Editing an antibody Fv against a P-II family nitrogen regulator

The target was a P-II family nitrogen regulator from Eubacteriales: MELSRIEIITNNSKIEALKNAMGKYGITGMTVSQVLGCGVQFGTQEYEVEQKKEPTLLPKDLVMLVLPTKDVPAFLKFVQEELYTGHIGDGKIFVSAVTNAIRVRTGEDGLDALCQN

The starting binder was this antibody Fv: VH: EVQLQESGPSLVKPSQTLSLTCSVTGDSDRYFLWSWIRKFPGNKLEYMGYINYRGSTYYHPSLKSRISITRDTSKNQHYLQLSSVTTEDTATYYCANSFGYYWGEGTLVTVSA VL: DIVLTQSPATLSVTPGDSVSLSCRASQSVSFSLHWYQQKSHESPRLLIKYADTLLSGIPSRFSGSGSGTDFTLSINSVETEDFGMYFCQQSYGSADTFGGGTKLEIK

Modelled complex:
Amino acid sequence: MELSRIEIITNNSKIEALKNAMGKYGITGMTVSQVLGCGVQFGTQEYEVEQKKEPTLLPKDLVMLVLPTKDVPAFLKFVQEELYTGHIGDGKIFVSAVTNAIRVRTGEDGLDALCQN
Amino acid sequence: EVQLQESGPSLVKPSQTLSLTCSVTGDSDRYFLWSWIRKFPGNKLEYMGYINYRGSTYYHPSLKSRISITRDTSKNQHYLQLSSVTTEDTATYYCANSFGYYWGEGTLVTVSA
Amino acid sequence: DIVLTQSPATLSVTPGDSVSLSCRASQSVSFSLHWYQQKSHESPRLLIKYADTLLSGIPSRFSGSGSGTDFTLSINSVETEDFGMYFCQQSYGSADTFGGGTKLEIK
Repeated sequence: MELSRIEIITNNSKIEALKNAMGKYGITGMTVSQVLGCGVQFGTQEYEVEQKKEPTLLPKDLVMLVLPTKDVPAFLKFVQEELYTGHIGDGKIFVSAVTNAIRVRTGEDGLDALCQN
Repeated sequence: EVQLQESGPSLVKPSQTLSLTCSVTGDSDRYFLWSWIRKFPGNKLEYMGYINYRGSTYYHPSLKSRISITRDTSKNQHYLQLSSVTTEDTATYYCANSFGYYWGEGTLVTVSA
Repeated sequence: DIVLTQSPATLSVTPGDSVSLSCRASQSVSFSLHWYQQKSHESPRLLIKYADTLLSGIPSRFSGSGSGTDFTLSINSVETEDFGMYFCQQSYGSADTFGGGTKLEIK
């Protein structure tokens, strides 16, 4: 079964509520990291001469999990709805292929490394 | 856009099993949690339970001996069964998804002899 | 179960008044408190999610505030279309629960 890694980067202050909702939905095995990132607010605005030009790094949450690829479309819609506020900082979601996963304790790989028992 | 519609009998006799169907149309594959809620006379709402995308269920403790929530993902439907009904189960029954972002129209079920 | 207590049970106002509806949880629900409106002969409609996030298409006269155990729904300058029932719901515990509701009615 194909696996995908989902990375969610957001400064949504309600990330803890999102994690709880994901648990009720049956989505487990997530990792949350605190990171610093910058957003480009003025990609089409010109004149670095006329602006302070240093990128500003702001606190953000990075949520990472791995799912069967077949479940990713439904998961993305769920997360988009849960993170939506209509404001800058709702975040971005990145999807990448995962070639393998290995449970260190047992040596199980692929989907079996993600399942309990 | 997601639309939900409840269907089933509007009248059920005491001691029978109430069976309702929720039909979902639109972007139904987007939602991981499907739930049933009822509204009693007097405007009290009760969250009855849910089924998630893995098929795991949660039932309100007061209902756990009488309630069953199941689904058929190929038909985009989920089902409520409530056994051994009494007149206290008379309510408007709603299906909903994703913590109530989308609700069905509701169906009034009367339990009466 | 987490009990949500809404007050007042009934609120009679004249259009144009500003009002606040209270929801108190028996234990902390963090920000996982949501507000619904139900008008006569309609299904409940989600107004505010996670205490203070207004859903798309909901008029800006609605706002929410609070965290933990005490939450408020505010309506600035009530309009005639706003009369109906208002419910809070928590999604923090394993058992989602609703408040008893506040009826907003014309005086």

The site spanned a helix carrying A17, N20, K24 and Y25, the flanking loop residues K14, G26 and I27, and a helical stretch from D71 to T85. Binder residues are marked heavy or light and numbered sequentially along each chain; unmarked residues are the target's. All structures and outcomes here were computed, and none was measured in an assay.

Step 1. The opening edits, heavy F32Y and light Y50M, ranked far lower than the start. Heavy F32 had only grazed Y25, while light Y50 had rested against A17 and hydrogen-bonded to E82. Methionine could not have kept that bond, but the variant had no reliable placement on the target, and neither edit could be blamed alone.

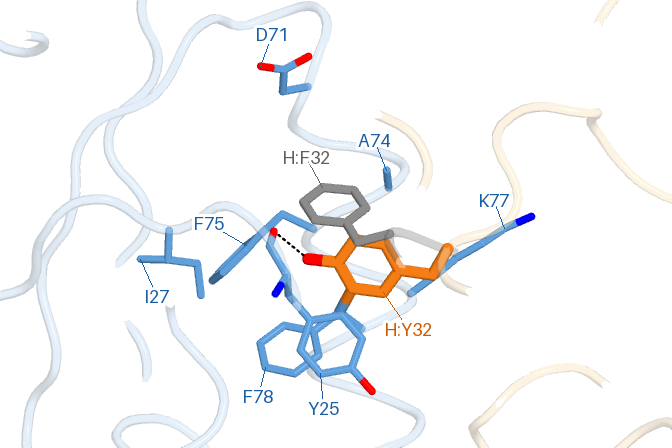
Heavy F32Y is shown near Y25, A74 and F78, with the old side chain gray, the new one orange and the target's residues blue. Here and below, any dashes link polar atoms that lie close in one sampled model; the text goes by what most predictions agree on, which may be fewer bonds.

Step 2. Heavy L33V ranked higher and became the running best. In CDR-H1, leucine had lain against K24 and Y25; valine kept the Y25 contact. Elsewhere, heavy Y101 gained a hydrogen bond to the E81 backbone, and light G93 lost its bond to K24. The shorter hydrophobic side chain may have let neighbouring loops settle differently.

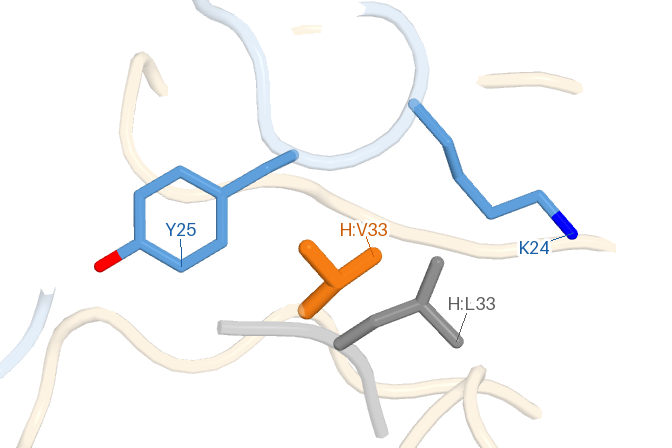
Heavy L33V is shown beside K24 and Y25.

Step 3. Heavy S98G made the design more likely to bind, by the model, and was carried forward too. This CDR-H3 serine no longer had a steady partner, whereas glycine hydrogen-bonded to K24 through its backbone, and neighbouring heavy F99 settled against Y25. Removing the side chain probably gave the loop room or flexibility to approach the helix.

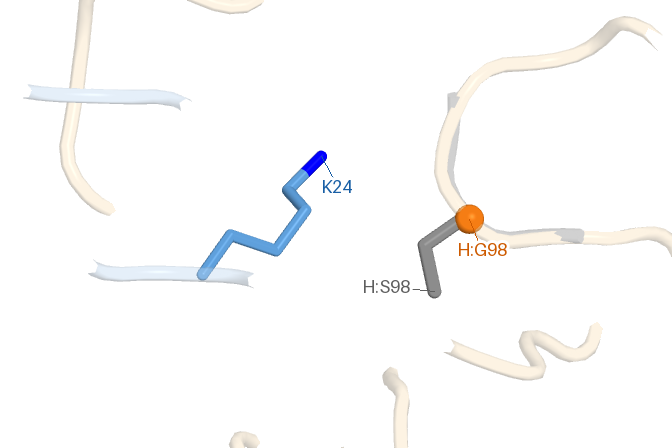
Heavy S98G is shown with K24.

Step 4. With heavy Y50E, the design ranked far lower. The CDR-H2 tyrosine had leaned on K24, and the glutamate variant could not be placed with confidence. An acid beside a lysine might have formed a salt bridge, but the ring's broad packing surface apparently mattered more.

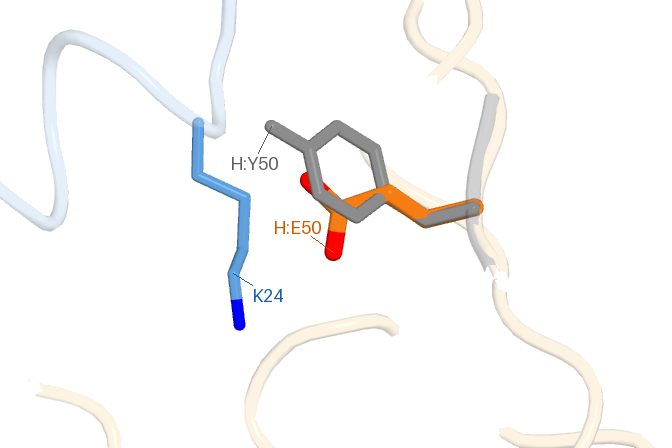
Heavy Y50E is shown near K24, with the variant laid onto the earlier design's pose.

Step 5. Heavy Y31F ranked below the running best. The CDR-H1 tyrosine had touched D71 and A74, its backbone hydrogen-bonding to Y25; phenylalanine held no lasting contact. Light Y50 and light T53 gained bonds to K14, but heavy G98 lost its bond to K24. Removing just a hydroxyl seemed to affect both chains' fit.

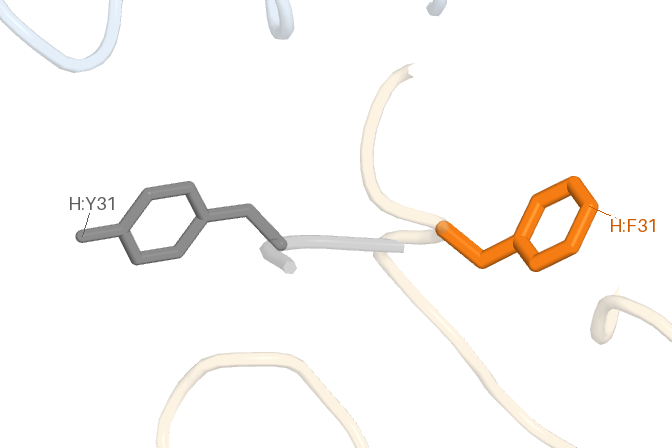
Heavy Y31F is shown with the old binder laid onto the new pose and no target residue close enough to draw.

Step 6. Heavy Y101H left the ranking about level and was not kept. Like the tyrosine in CDR-H3, histidine lay against E81 and hydrogen-bonded to E82, although it missed the E81 backbone. A smaller polar ring appeared to do most of the same job.

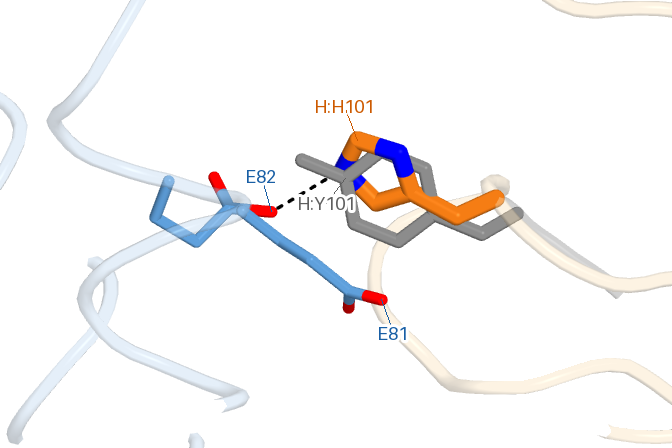
Heavy Y101H is shown with E81 and E82.

Step 7. Heavy G98N was far less likely to bind, by the model. Glycine's backbone bond to K24 disappeared, and asparagine merely brushed E81. Heavy V33 left K24 and heavy F99 left Y25, though light S91 gained a bond to K24. With serine also ranking below glycine, this position seemed to have little room for a side chain.

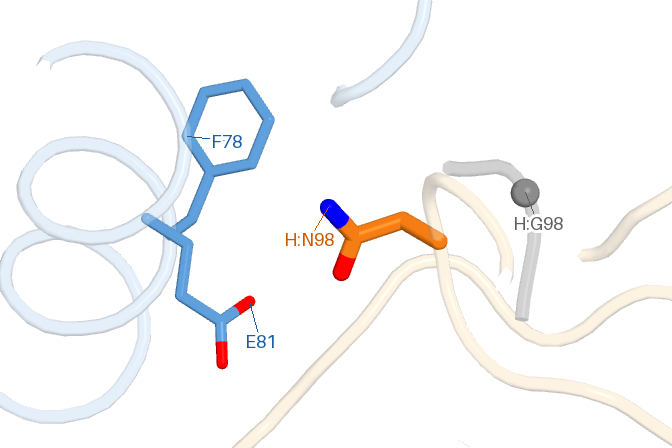
Heavy G98N is shown near F78 and E81.

Step 8. Together, heavy Y53V and heavy R54F ranked far lower. In CDR-H2, the tyrosine had covered Y25, G26 and D71 and bonded backbone to backbone with Y25; valine retained only packing against Y25. Phenylalanine spread across Y25, G26 and I27, where arginine had just skimmed G26. Light K49 traded its E81 backbone bond for a salt bridge to E82. The lost tyrosine contacts may have outweighed the gains, but this pair could not separate the effects.

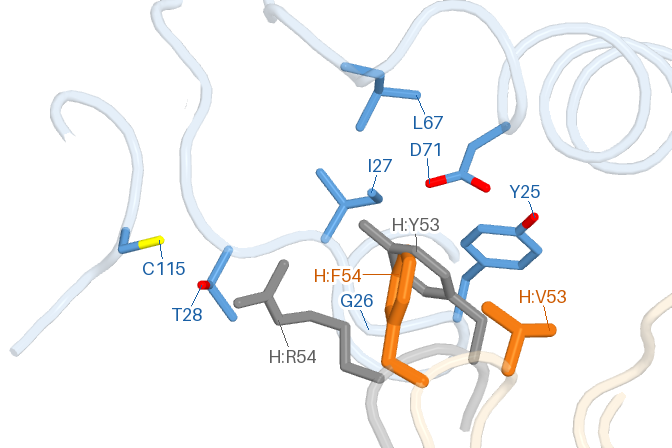
Heavy Y53V and heavy R54F are shown with Y25, G26, I27 and D71.

Step 9. Pairing heavy Y31V with light Y92R lowered the ranking. Valine kept none of heavy Y31's contacts, and in CDR-L3 a backbone bond to N20 gave way to arginine's glancing contact with E16 and N20. Salt bridges formed from heavy D29 to K77 and heavy R30 to E81, and heavy F32 reached Y25, but heavy V33 and heavy F99 came off that ring. Either edit could have been responsible.

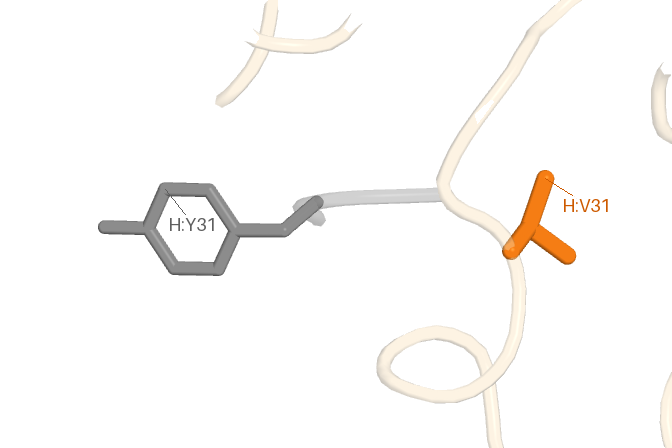
Heavy Y31V is shown with the old binder laid onto the new pose and no target residue within drawing range.

Step 10. Heavy Y50H with heavy Y102N was less likely to bind, by the model. Histidine rested on Y25 instead of K24, and asparagine gave up heavy Y102's hydrogen bond to E81. Heavy V33 and heavy G98 also lost K24. Despite gains elsewhere, a looser fit around that lysine or the missing E81 bond could have explained the drop.

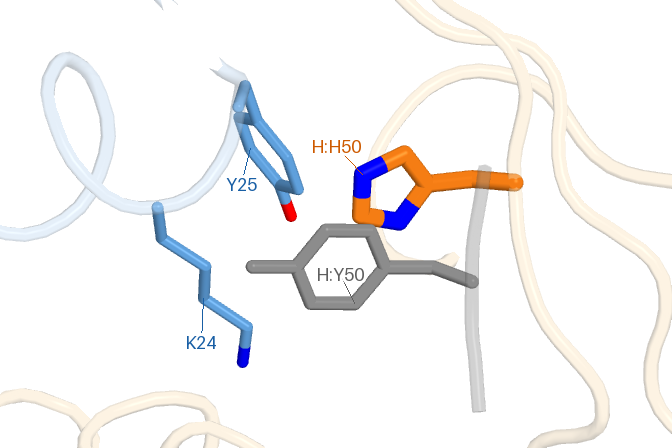
Heavy Y50H is shown beside K24 and Y25.

Step 11. Light T53W ranked lower. The CDR-L2 threonine had touched T85, and tryptophan reached K14 and A17 as well. But the binder shifted, taking heavy V33 and heavy Y50 off K24 and heavy N52 off Y25. Added bulk at the edge seemed to cost packing at the centre.

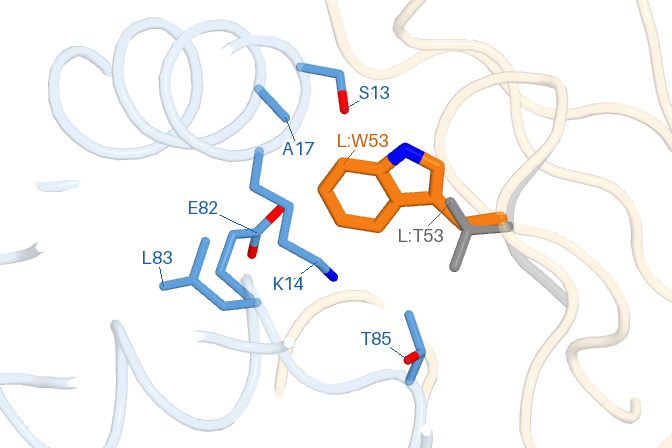
Light T53W is shown near K14, A17 and T85, with the old binder laid onto the new pose.

Step 12. Heavy Y50Q fell far below the running best. Where tyrosine had supported K24, glutamine yielded no dependable arrangement of the complex. Because glutamine is neutral, the earlier glutamate result probably reflected the missing ring more than the added charge.

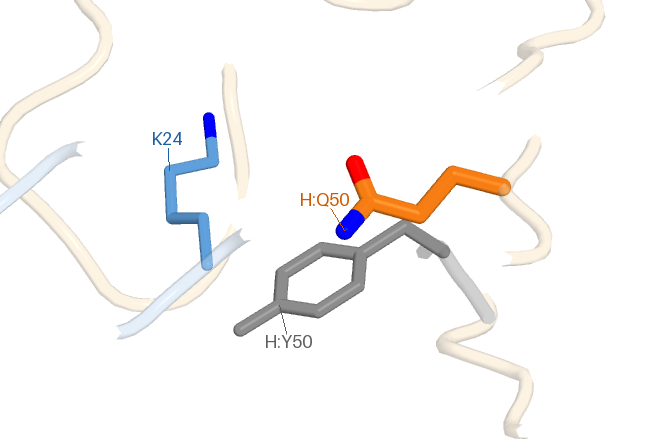
Heavy Y50Q is shown with K24.

Step 13. Heavy Y31T made binding less likely, by the model. Threonine replaced none of the tyrosine's contacts with Y25, D71 and A74. Heavy F32 reached F78, but hydrogen bonds from heavy Y101 to E82 and light K49 to E81 were lost. A hydroxyl on a short side chain was apparently no substitute for tyrosine.

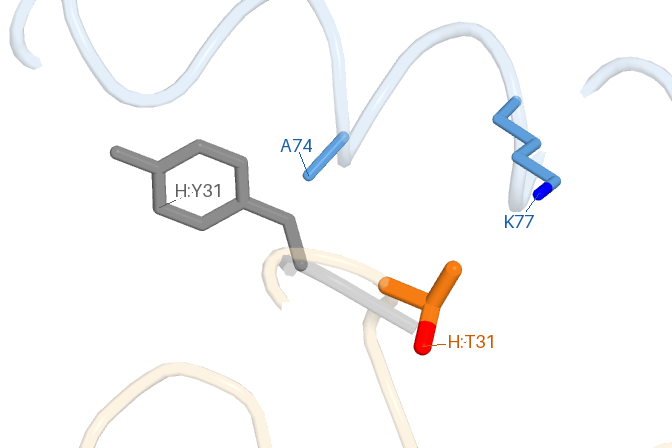
Heavy Y31T is shown near A74 and K77, with the old binder laid onto the new pose.

Step 14. Heavy Y31V combined with heavy R54F ranked higher and became the running best. Valine again gave up the tyrosine's contacts, while phenylalanine replaced arginine's faint touch on G26 with packing across Y25, G26 and I27. Heavy V33 left Y25, but heavy F32 nestled against Y25 and F78, and heavy D29 formed a salt bridge with K77. The new ring plausibly suited that largely nonpolar patch, and valine may have let CDR-H1 rearrange. Both edits had appeared in lower-ranked pairs and neither was tried alone, so the credit stayed with the combination.

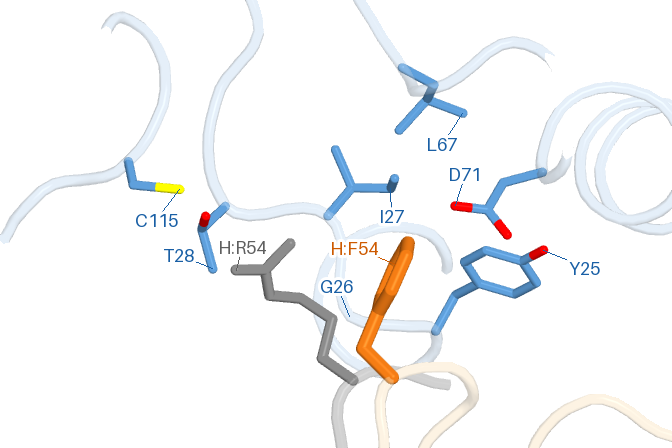
Heavy R54F is shown with Y25, G26, I27 and L67.

Step 15. Heavy Y53V, this time alone, ranked lower. Tyrosine had lain against Y25, D71 and A74, hydrogen-bonding to D71 and the Y25 backbone; valine only packed against Y25. Heavy N52 gained a bond to the K24 backbone but left G26. This isolated a cost for losing the tyrosine, and suggested that the same loss had hurt in step 8.

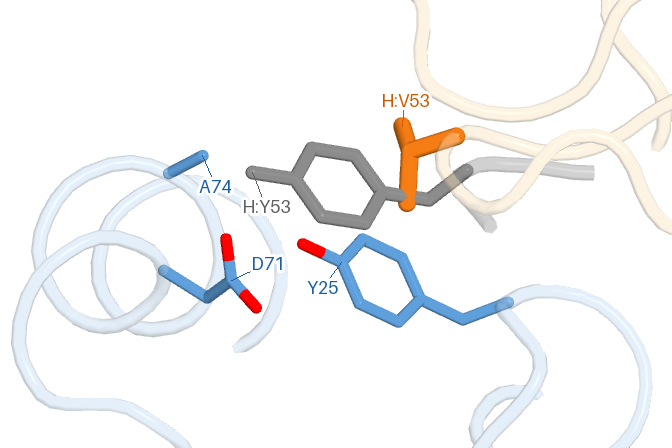
Heavy Y53V is shown with Y25, D71 and A74.

The overall best came from step 14 and carried heavy Y31V, heavy L33V, heavy R54F and heavy S98G. It ranked far higher than the start, and its interface was predicted with moderate confidence.

Its sequence was: VH: EVQLQESGPSLVKPSQTLSLTCSVTGDSDRVFVWSWIRKFPGNKLEYMGYINYFGSTYYHPSLKSRISITRDTSKNQHYLQLSSVTTEDTATYYCANGFGYYWGEGTLVTVSA VL: DIVLTQSPATLSVTPGDSVSLSCRASQSVSFSLHWYQQKSHESPRLLIKYADTLLSGIPSRFSGSGSGTDFTLSINSVETEDFGMYFCQQSYGSADTFGGGTKLEIK

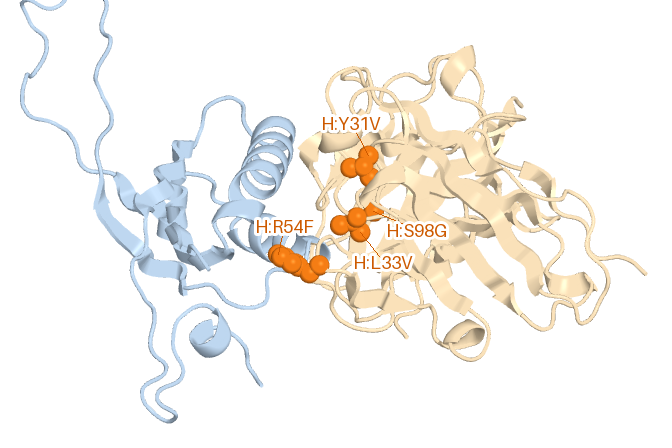
The whole final complex is shown with the target pale blue, the binder pale orange and the side chains that differ from the start as orange spheres.

So what did this target want from a binder? The predictions favored a close fit around K24 and Y25: tyrosine at heavy 50, compact valine at heavy 33, and glycine at heavy 98 beside the ring of heavy F99, with light D96 pairing with K24's charge. They also favored tyrosine at heavy 53, reaching D71, and phenylalanine at heavy 54 together with valine at heavy 31, an arrangement that set heavy F32 against Y25 and F78.

Around that centre, the modelled contacts were largely polar. Heavy D29, heavy R30 and light D52 met opposite charges at K77, E81 and K14, though none was edited. Light Y50 and nearby light-chain serines hydrogen-bonded to N20, heavy Y102 bonded to E81, and either tyrosine or histidine at heavy 101 served E82.

The predictions disfavored flexible polar replacements at heavy 50, the side chains tried at heavy 98, shrinking heavy 53 to valine, lone edits at heavy 31, and bulk at light 53. Above all, they favored keeping the fit around K24 and Y25 over adding contacts at the rim.